Designing a nanobody against a DUF3791 domain

This site poses a problem of mixed chemistry. On a largely helical surface, tyrosine rings and small hydrophobic side chains lie among acidic groups and a lysine, so a binder must cover the nonpolar parts without leaving the charges short of water or partners. The target is a DUF3791 domain-containing protein from the FCB group of bacteria, and the binder is a nanobody. All structures and binding effects here are computed, not measured.

Target sequence: MTYEQLDFTTYCIGLLACRLGMNQRDVYDKLKESSILDDYIVKAYEVLHTFSSDYIADDLLGYMKEKGVIE

Starting nanobody: DVQLVESGGGSVQAGGSLRLSCAASGKTGSIYTFGWFRQAPGKEREGVAAGNTYNGATYYADSVKGRFTVSLDNAENTVYLQMNSLKPEDTALYYCAALFTVRRGGRIVGFDAYWGQGTQVTVSS

Co-folded model of the target and the binder:
């Protein structure tokens, strides 16, 4: 994981914590346990990092719903 | 190995249109999320348009809203960018990037990211 990927992952956890009403530790645990963090978010940096926070959050929420991690 | 190949770039007068294509070569999964980016000389790379296949949402930078349209042909694994009402400030090297699904037994188990090498768009006044 590069510095840029780590920074993006931290940013995404913050966005999702806000959207889901969860603390960042619980968001991290949820993403790590489901492998979304390592398999999607780290890889998504290259595509998503230049877009708006709203789009990034919507994309991640959409993927979490697709994986059954959230309703 | 997978590579994304952009095409459709070229020179056009202001007010004109171009259609960029981005196709995957080699054996791949399906495109899951995708984007178009551009970089003009001396500027940082910026996201121009994006989309996904799981809910169909699209995004456009404010500078191109109403003029550019991103689309995907799932059957051909090809992403398009229709650029209308082109302006000199749209001059840039345009790249596509996409996340492709990795499947095992029909289930998505991961993603791989690929970038194209870019296609030049030049808009003269």
């Amino acid at each position: 994981m590069t510095y840029e990927q780590l920074d993006f992952t931290t940013y995404c956890i913050g966005l999702l914590a806000c959207r889901l009403g969860m603390n960042q530790r619980d968001v991290y645990d949820k993403l790590k346990e489901s492998s979304i963090l390592d398999d999607y978010i780290v890889k998504a940096y290259e595509v998503l990092h230049t877009f708006s926070s709203d789009y990034i959050a919507d994309d991640l929420l959409g993927y979490m719903k697709e994986k059954g991690v959230i309703e | 190995d997978v590579q994304l190949v952009e095409s459709g770039g070229g020179s056009v007068q202001a007010g004109g249109s171009l259609r960029l294509s981005c196709a995957a070569s080699g054996k791949t999964g399906s495109i899951y999320t995708f984007g178009w980016f551009r970089q003009a000389p001396g500027k940082e790379r910026e996201g121009v348009a994006a989309g996904n296949t799981y809910n169909g949402a699209t995004y456009y930078a404010d500078s191109v809203k109403g003029r550019f349209t991103v689309s995907l042909d799932n059957a051909e694994n090809t992403v398009y960018l229709q650029m209308n009402s082109l302006k000199p400030e749209d001059t840039a090297l345009y790249y596509c990037a996409a996340l492709f699904t990795v499947r095992r037994g029909g289930r998505i188990v991961g993603f791989d990211a690929y970038w194209g090498q870019g296609t030049q768009v030049t808009v003269s006044s």

Numbering is sequential along each chain and follows no antibody scheme. Substituted residues always belong to the binder, and their contact partners to the target. Each candidate is built on the current lead, initially the starting nanobody, and compared with it.

Candidate 1. Phe111Trp enlarges a CDR3 ring that rests against target Tyr40 and Tyr63, while its backbone hydrogen-bonds to Lys43. Predicted affinity is compromised. The complex cannot be modelled reliably, so crowding by the larger indole is only a guess.

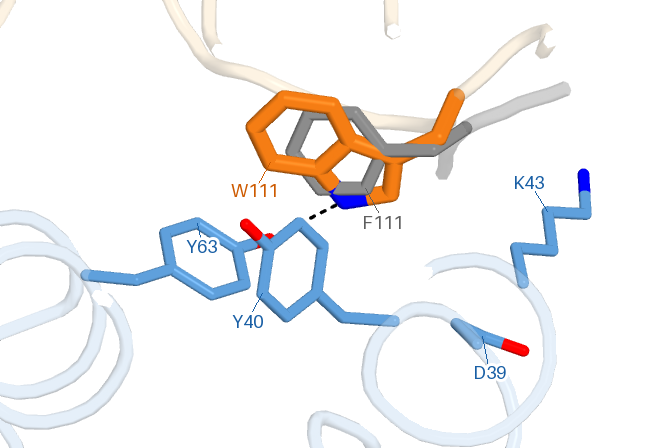
Phe111Trp beside Asp39, Tyr40, Lys43 and Tyr63, with the old side chain gray, the new one orange and target residues blue. These views use one predicted model apiece and draw its polar contacts as dashes; a bond that most other predictions lack is treated as absent in the text.

Candidate 2. Gly35Asn + Tyr54Val alters a CDR1 glycine that grazes target Val47 and Phe51, and a CDR2 tyrosine that hydrogen-bonds to Asp59 and lies against Gly62. The variant is expected to fall short of the current lead. No dependable binding geometry emerges. Valine cannot supply a side-chain hydrogen bond, but either substitution could be responsible.

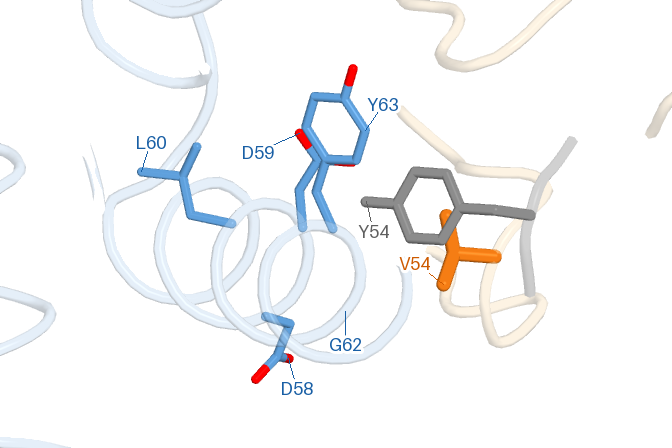
Tyr54Val near target Asp58, Asp59, Gly62 and Tyr63.

Candidate 3. In Phe34Ser + Leu99Tyr + Ile108Gln, the main contact at stake is CDR3 Leu99, seated against target Tyr40, Lys43 and Ala44. CDR1 Phe34 only brushes Val47, and CDR3 Ile108 skims Tyr63 and Lys67. This variant should bind less tightly than the current lead. Its placement is uncertain, and no contacts explain the loss.

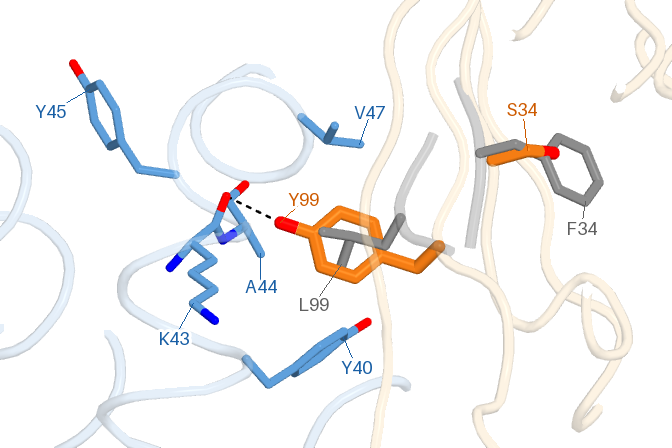
Leu99Tyr and Phe34Ser with target Tyr40, Lys43, Ala44 and Val47.

Candidate 4. Gly35Ile alone puts a branched side chain where glycine just reaches target Val47 and Phe51. The binding outlook is likely negative. The model settles on no trustworthy arrangement. Together with the asparagine candidate, this suggests little room at this position.

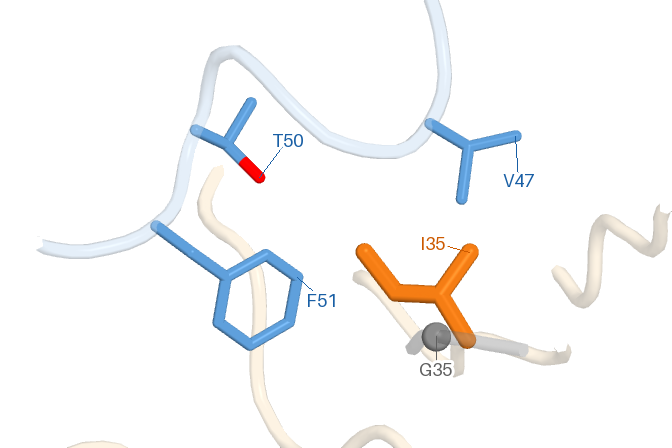
Gly35Ile facing target Val47, Thr50 and Phe51.

Candidate 5. Asn52Phe + Tyr54Leu changes two CDR2 residues, the first lightly touching target Tyr55 and Asp59, the second hydrogen-bonded to Asp59. A weaker binder than the current lead is predicted. The docking is again unresolved, though two hydrophobic groups would plausibly make poor neighbours for a carboxylate.

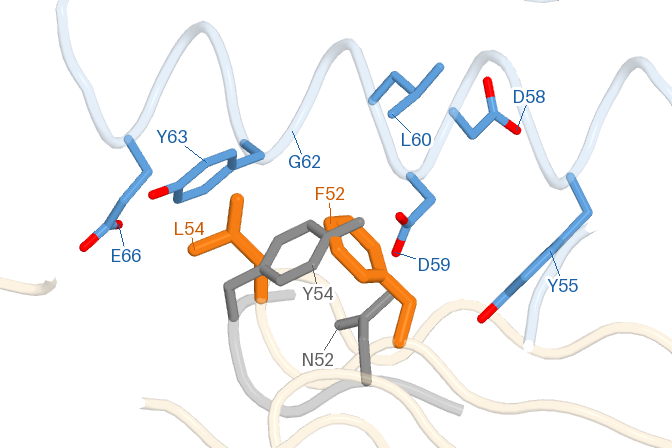
Tyr54Leu and Asn52Phe near target Tyr55, Asp59, Gly62 and Tyr63.

Candidate 6. Asn52Tyr + Tyr59Met + Phe111Leu replaces the same asparagine and two packing rings: CDR2 Tyr59, against target Phe51, Ser52 and Tyr55, and Phe111, against Tyr40 and Tyr63. Computed affinity drops. Without a credible complex, lost aromatic packing is only a possible cause.

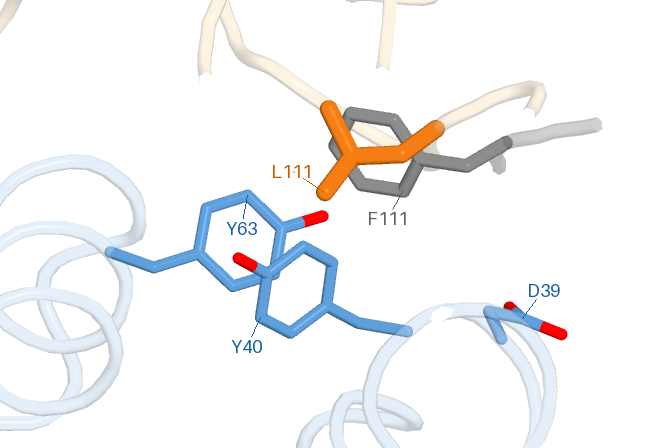
Phe111Leu beside target Asp39, Tyr40 and Tyr63.

Candidate 7. Ala98Leu extends a CDR3 residue in marginal contact with target Val47. The variant is expected to trail the current lead. Its orientation on the target is unclear, but this lone substitution hints that the space suits a small residue.

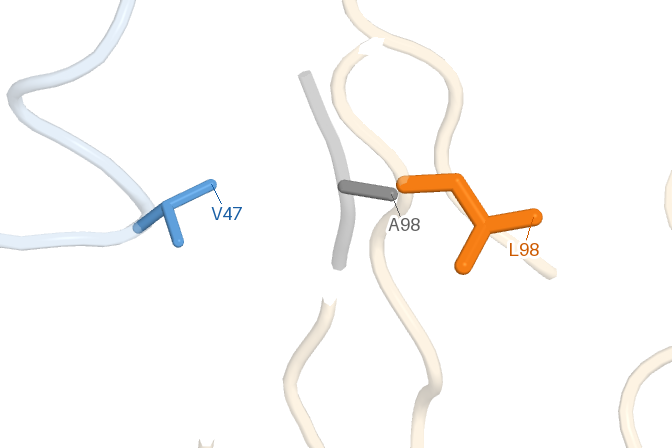
Ala98Leu next to target Val47.

Candidate 8. Thr58Ile + Val109Gly concerns the periphery, where CDR2 Thr58 brushes target Tyr55 and CDR3 Val109 brushes Asp39. The variant should bind about as well as the current lead. Ile58 makes no lasting contact, and Gly109 still grazes Asp39. Binder Thr33 gains a hydrogen bond to Tyr40, perhaps offsetting the loss of binder Asp112's salt bridge to Lys43 and Tyr54's packing on Asp59. The starting nanobody remains the lead.

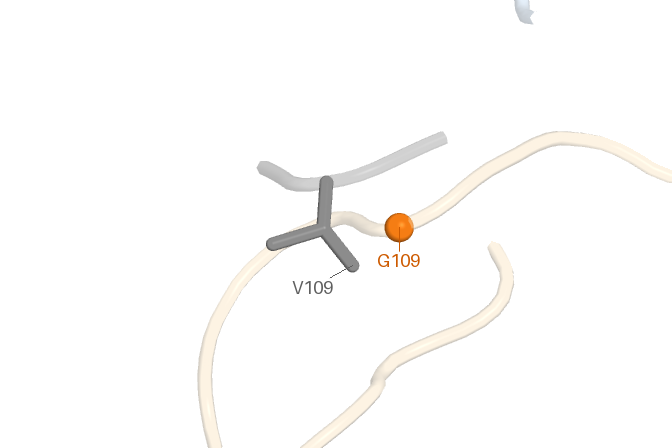
Val109Gly, with no target residue near enough to draw.

Candidate 9. Tyr32Trp + Tyr54His exchanges the CDR1 ring lying on target Tyr40 and Tyr63 and the CDR2 ring bonded to Asp59. The binding outlook is likely positive, and this becomes the current lead. Trp32 keeps both tyrosine contacts, hydrogen-bonds to Tyr40 and reaches Glu66. His54 retains a hydrogen bond to Asp59, though not the one to its backbone, and binder Asn55 gains one to the Asp58 backbone. A broader ring at 32 with a polar one at 54 probably fits this mixed surface, but their contributions cannot be separated.

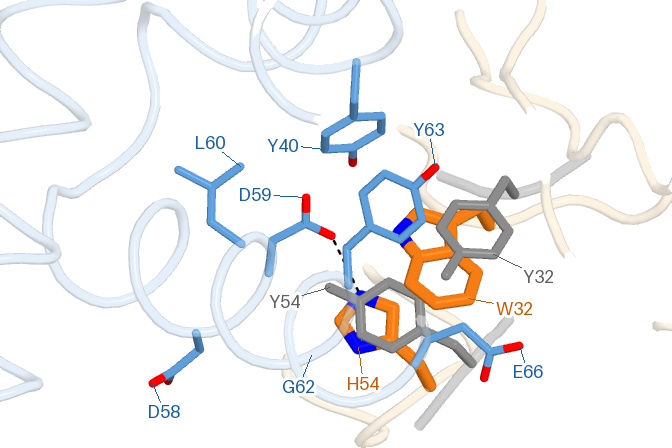
Tyr54His and Tyr32Trp among target Tyr40, Asp59, Tyr63 and Glu66.

Candidate 10. Thr33Met + Asn55Lys replaces two hydrogen-bonding residues, CDR1 Thr33, now paired with target Tyr55, and CDR2 Asn55, paired with the Asp58 backbone. It is predicted to bind more weakly than the current lead. Met33 spreads over Val47, Leu48, Phe51 and Tyr55, but Lys55 hardly reaches Asp58 and forms no salt bridge. The added packing apparently fails to repay the lost bonds.

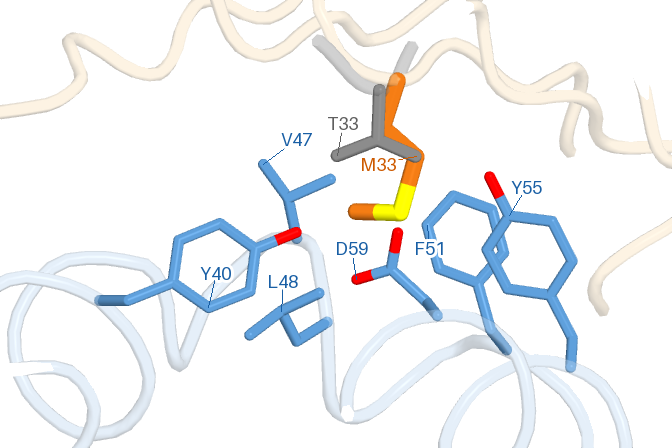
Thr33Met among target Val47, Leu48, Phe51 and Tyr55.

Candidate 11. Asn52Glu + Phe111Leu revisits the asparagine near target Tyr55 and Asp59 and the ring against Tyr40 and Tyr63. Modelled affinity suffers. Leu111 keeps the same partners and Glu52 leans on Tyr55, so the contacts alone offer little explanation. A new negative charge near Asp59 or leucine's smaller surface could be the cost.

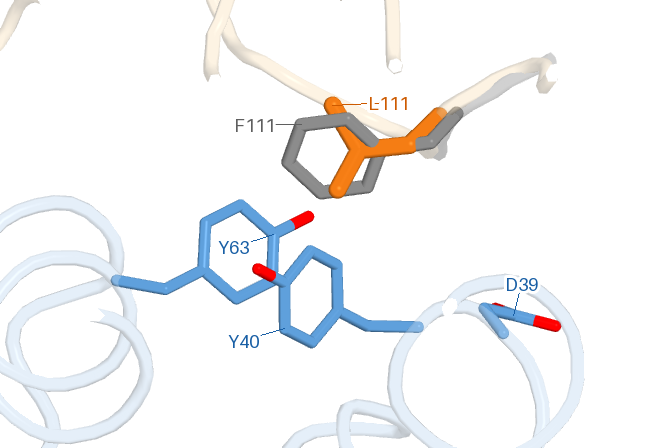
Phe111Leu near target Asp39, Tyr40 and Tyr63.

Candidate 12. Thr33Ile + Ala57Leu + Gly110Thr spans all three CDRs. Thr33 hydrogen-bonds to target Tyr55, Ala57 rests on that ring, and Gly110 has no stable partner. The variant is expected to surpass the current lead by a wide margin, and replaces it. Ile33 meets Val47 and Leu48, Leu57 covers Tyr55, Asp58 and Asp59, and Thr110 hydrogen-bonds to Lys43. Binder Ala50 and Gly51 let go of Tyr55, and His54 of Gly62. Since Met33 also added packing yet belonged to a weaker candidate, the gain may depend on side-chain shape or on the accompanying substitutions.

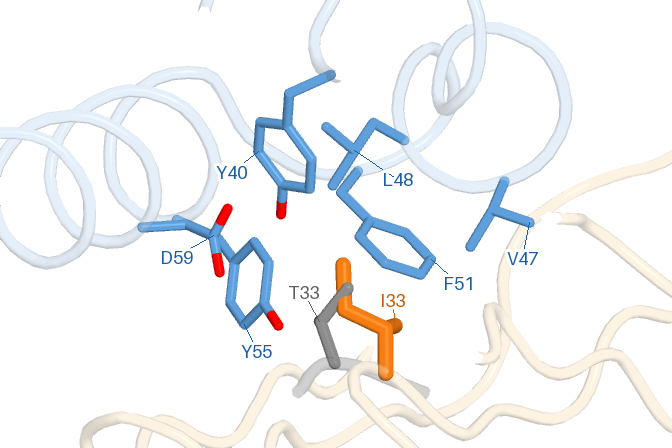
Thr33Ile among target Val47, Leu48, Phe51 and Tyr55.

Candidate 13. Phe34Met changes a CDR1 residue that now has no persistent target contact. This variant should bind more tightly, and takes the lead. Met34 makes no such contact either, so the effect is presumably indirect. Binder Arg45 gains a salt bridge to Glu46, His54 switches from Asp59 to Glu66, and Asn55 hydrogen-bonds to Asp59, while Ile33 slips off Val47.

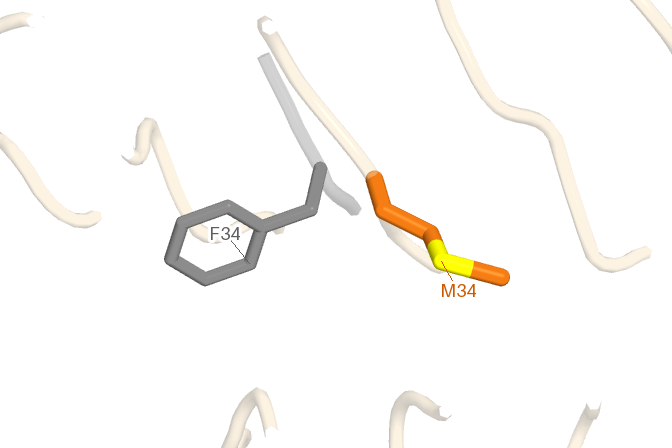
Phe34Met, with no target residue within drawing range.

Candidate 14. Phe100Tyr + Thr101Ser modifies two CDR3 residues that lack steady target partners. The binding outlook is likely positive, and both are carried forward. Neither new residue engages the target. Binder Ile33 regains Val47 and His54 packs against Glu66, while Leu99 leaves Tyr40 and Thr110 loses a hydrogen bond to the Asp39 backbone. These mixed shifts do not clearly explain the gain.

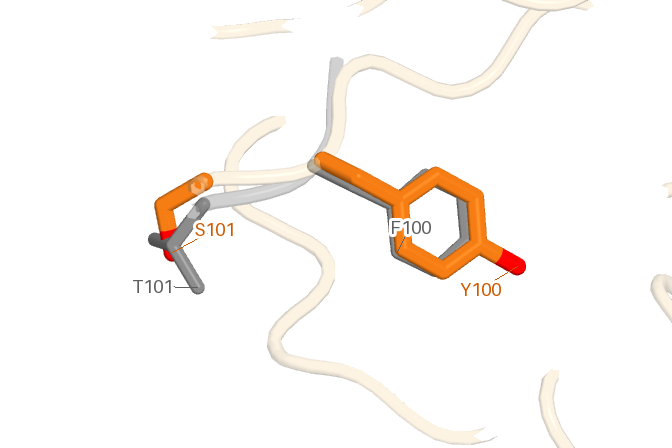
Phe100Tyr and Thr101Ser, with no target residue close enough to show.

Candidate 15. Trp32Phe + Leu57Ala shrinks the indole that hydrogen-bonds to target Tyr40 and touches Tyr63, and the leucine lying across Tyr55, Asp58 and Asp59. A weaker binder than the current lead is predicted. Phe32 keeps only its packing on Tyr40, and Ala57 scarcely reaches Tyr55. Binder Asn52 and Asn55 also lose hydrogen bonds, to Tyr55 and Asp59 respectively, suggesting that the larger side chains help seat their neighbours.

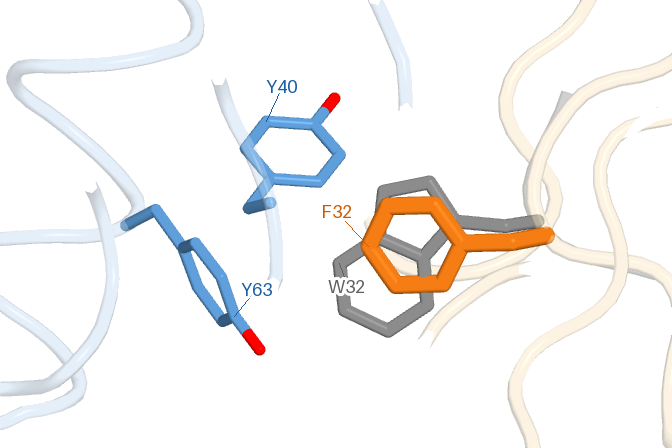
Trp32Phe beside target Tyr40 and Tyr63.

Candidate 16. Asn55Glu + Leu57Val + Tyr59Lys reworks CDR2, where Asn55 bonds to target Asp59, Leu57 covers Tyr55 and the adjacent aspartates, and Tyr59 lies on Phe51, Ser52 and Tyr55. Predicted affinity falls sharply. Lys59 keeps Tyr55 and forms a salt bridge to Asp58, but gives up Phe51 and Ser52. Val57 disengages, Glu55 merely touches Gly62, and binder Gly47 loses its backbone bond to Thr50. The salt bridge seemingly cannot offset this, particularly with a glutamate added near acidic residues.

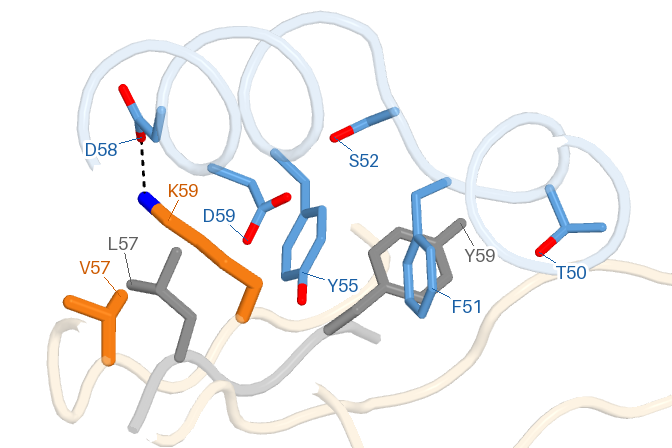
Tyr59Lys and Leu57Val near target Phe51, Ser52, Tyr55 and Asp58.

The best design is candidate 14, which carries Tyr32Trp + Thr33Ile + Phe34Met + Tyr54His + Ala57Leu + Phe100Tyr + Thr101Ser + Gly110Thr. It is predicted to bind far better than the starting nanobody, with a confidently modelled interface.

Final nanobody: DVQLVESGGGSVQAGGSLRLSCAASGKTGSIWIMGWFRQAPGKEREGVAAGNTHNGLTYYADSVKGRFTVSLDNAENTVYLQMNSLKPEDTALYYCAALYSVRRGGRIVTFDAYWGQGTQVTVSS

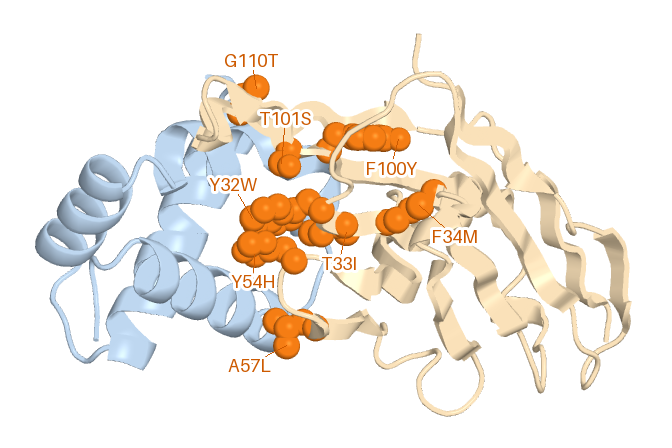
The final complex, with the target pale blue, the binder pale orange and side chains that differ from the start as orange spheres.

For this target, the predictions favor broad packing bordered by uncharged hydrogen-bonding groups. Target Tyr40 and Tyr63 are best served by binder Trp32 and Phe111. The patch formed by Ala44, Val47 and Phe51 takes hydrophobic side chains, here Ile33, Phe37, Ala50 and Leu99, while target Tyr55 suits Leu57 and Tyr59. Acidic Asp59 and Glu66 pair with binder Asn52, Asn55 and His54. The framework contributes too, with Trp115 bonding to target Glu46 and the Gly47 backbone to Thr50.

The clearest things to avoid are extra bulk at binder positions 35 and 98 and tryptophan at 111, each unfavorable alone in the starting design. Smaller residues at 32, 57 and 111, aliphatic ones at 54, and charges at 52, 55 and 59 also look unfavorable, though only tested in combination. Positions away from direct contact deserve attention, since substitutions at 34 and at 100 with 101 improve predicted binding.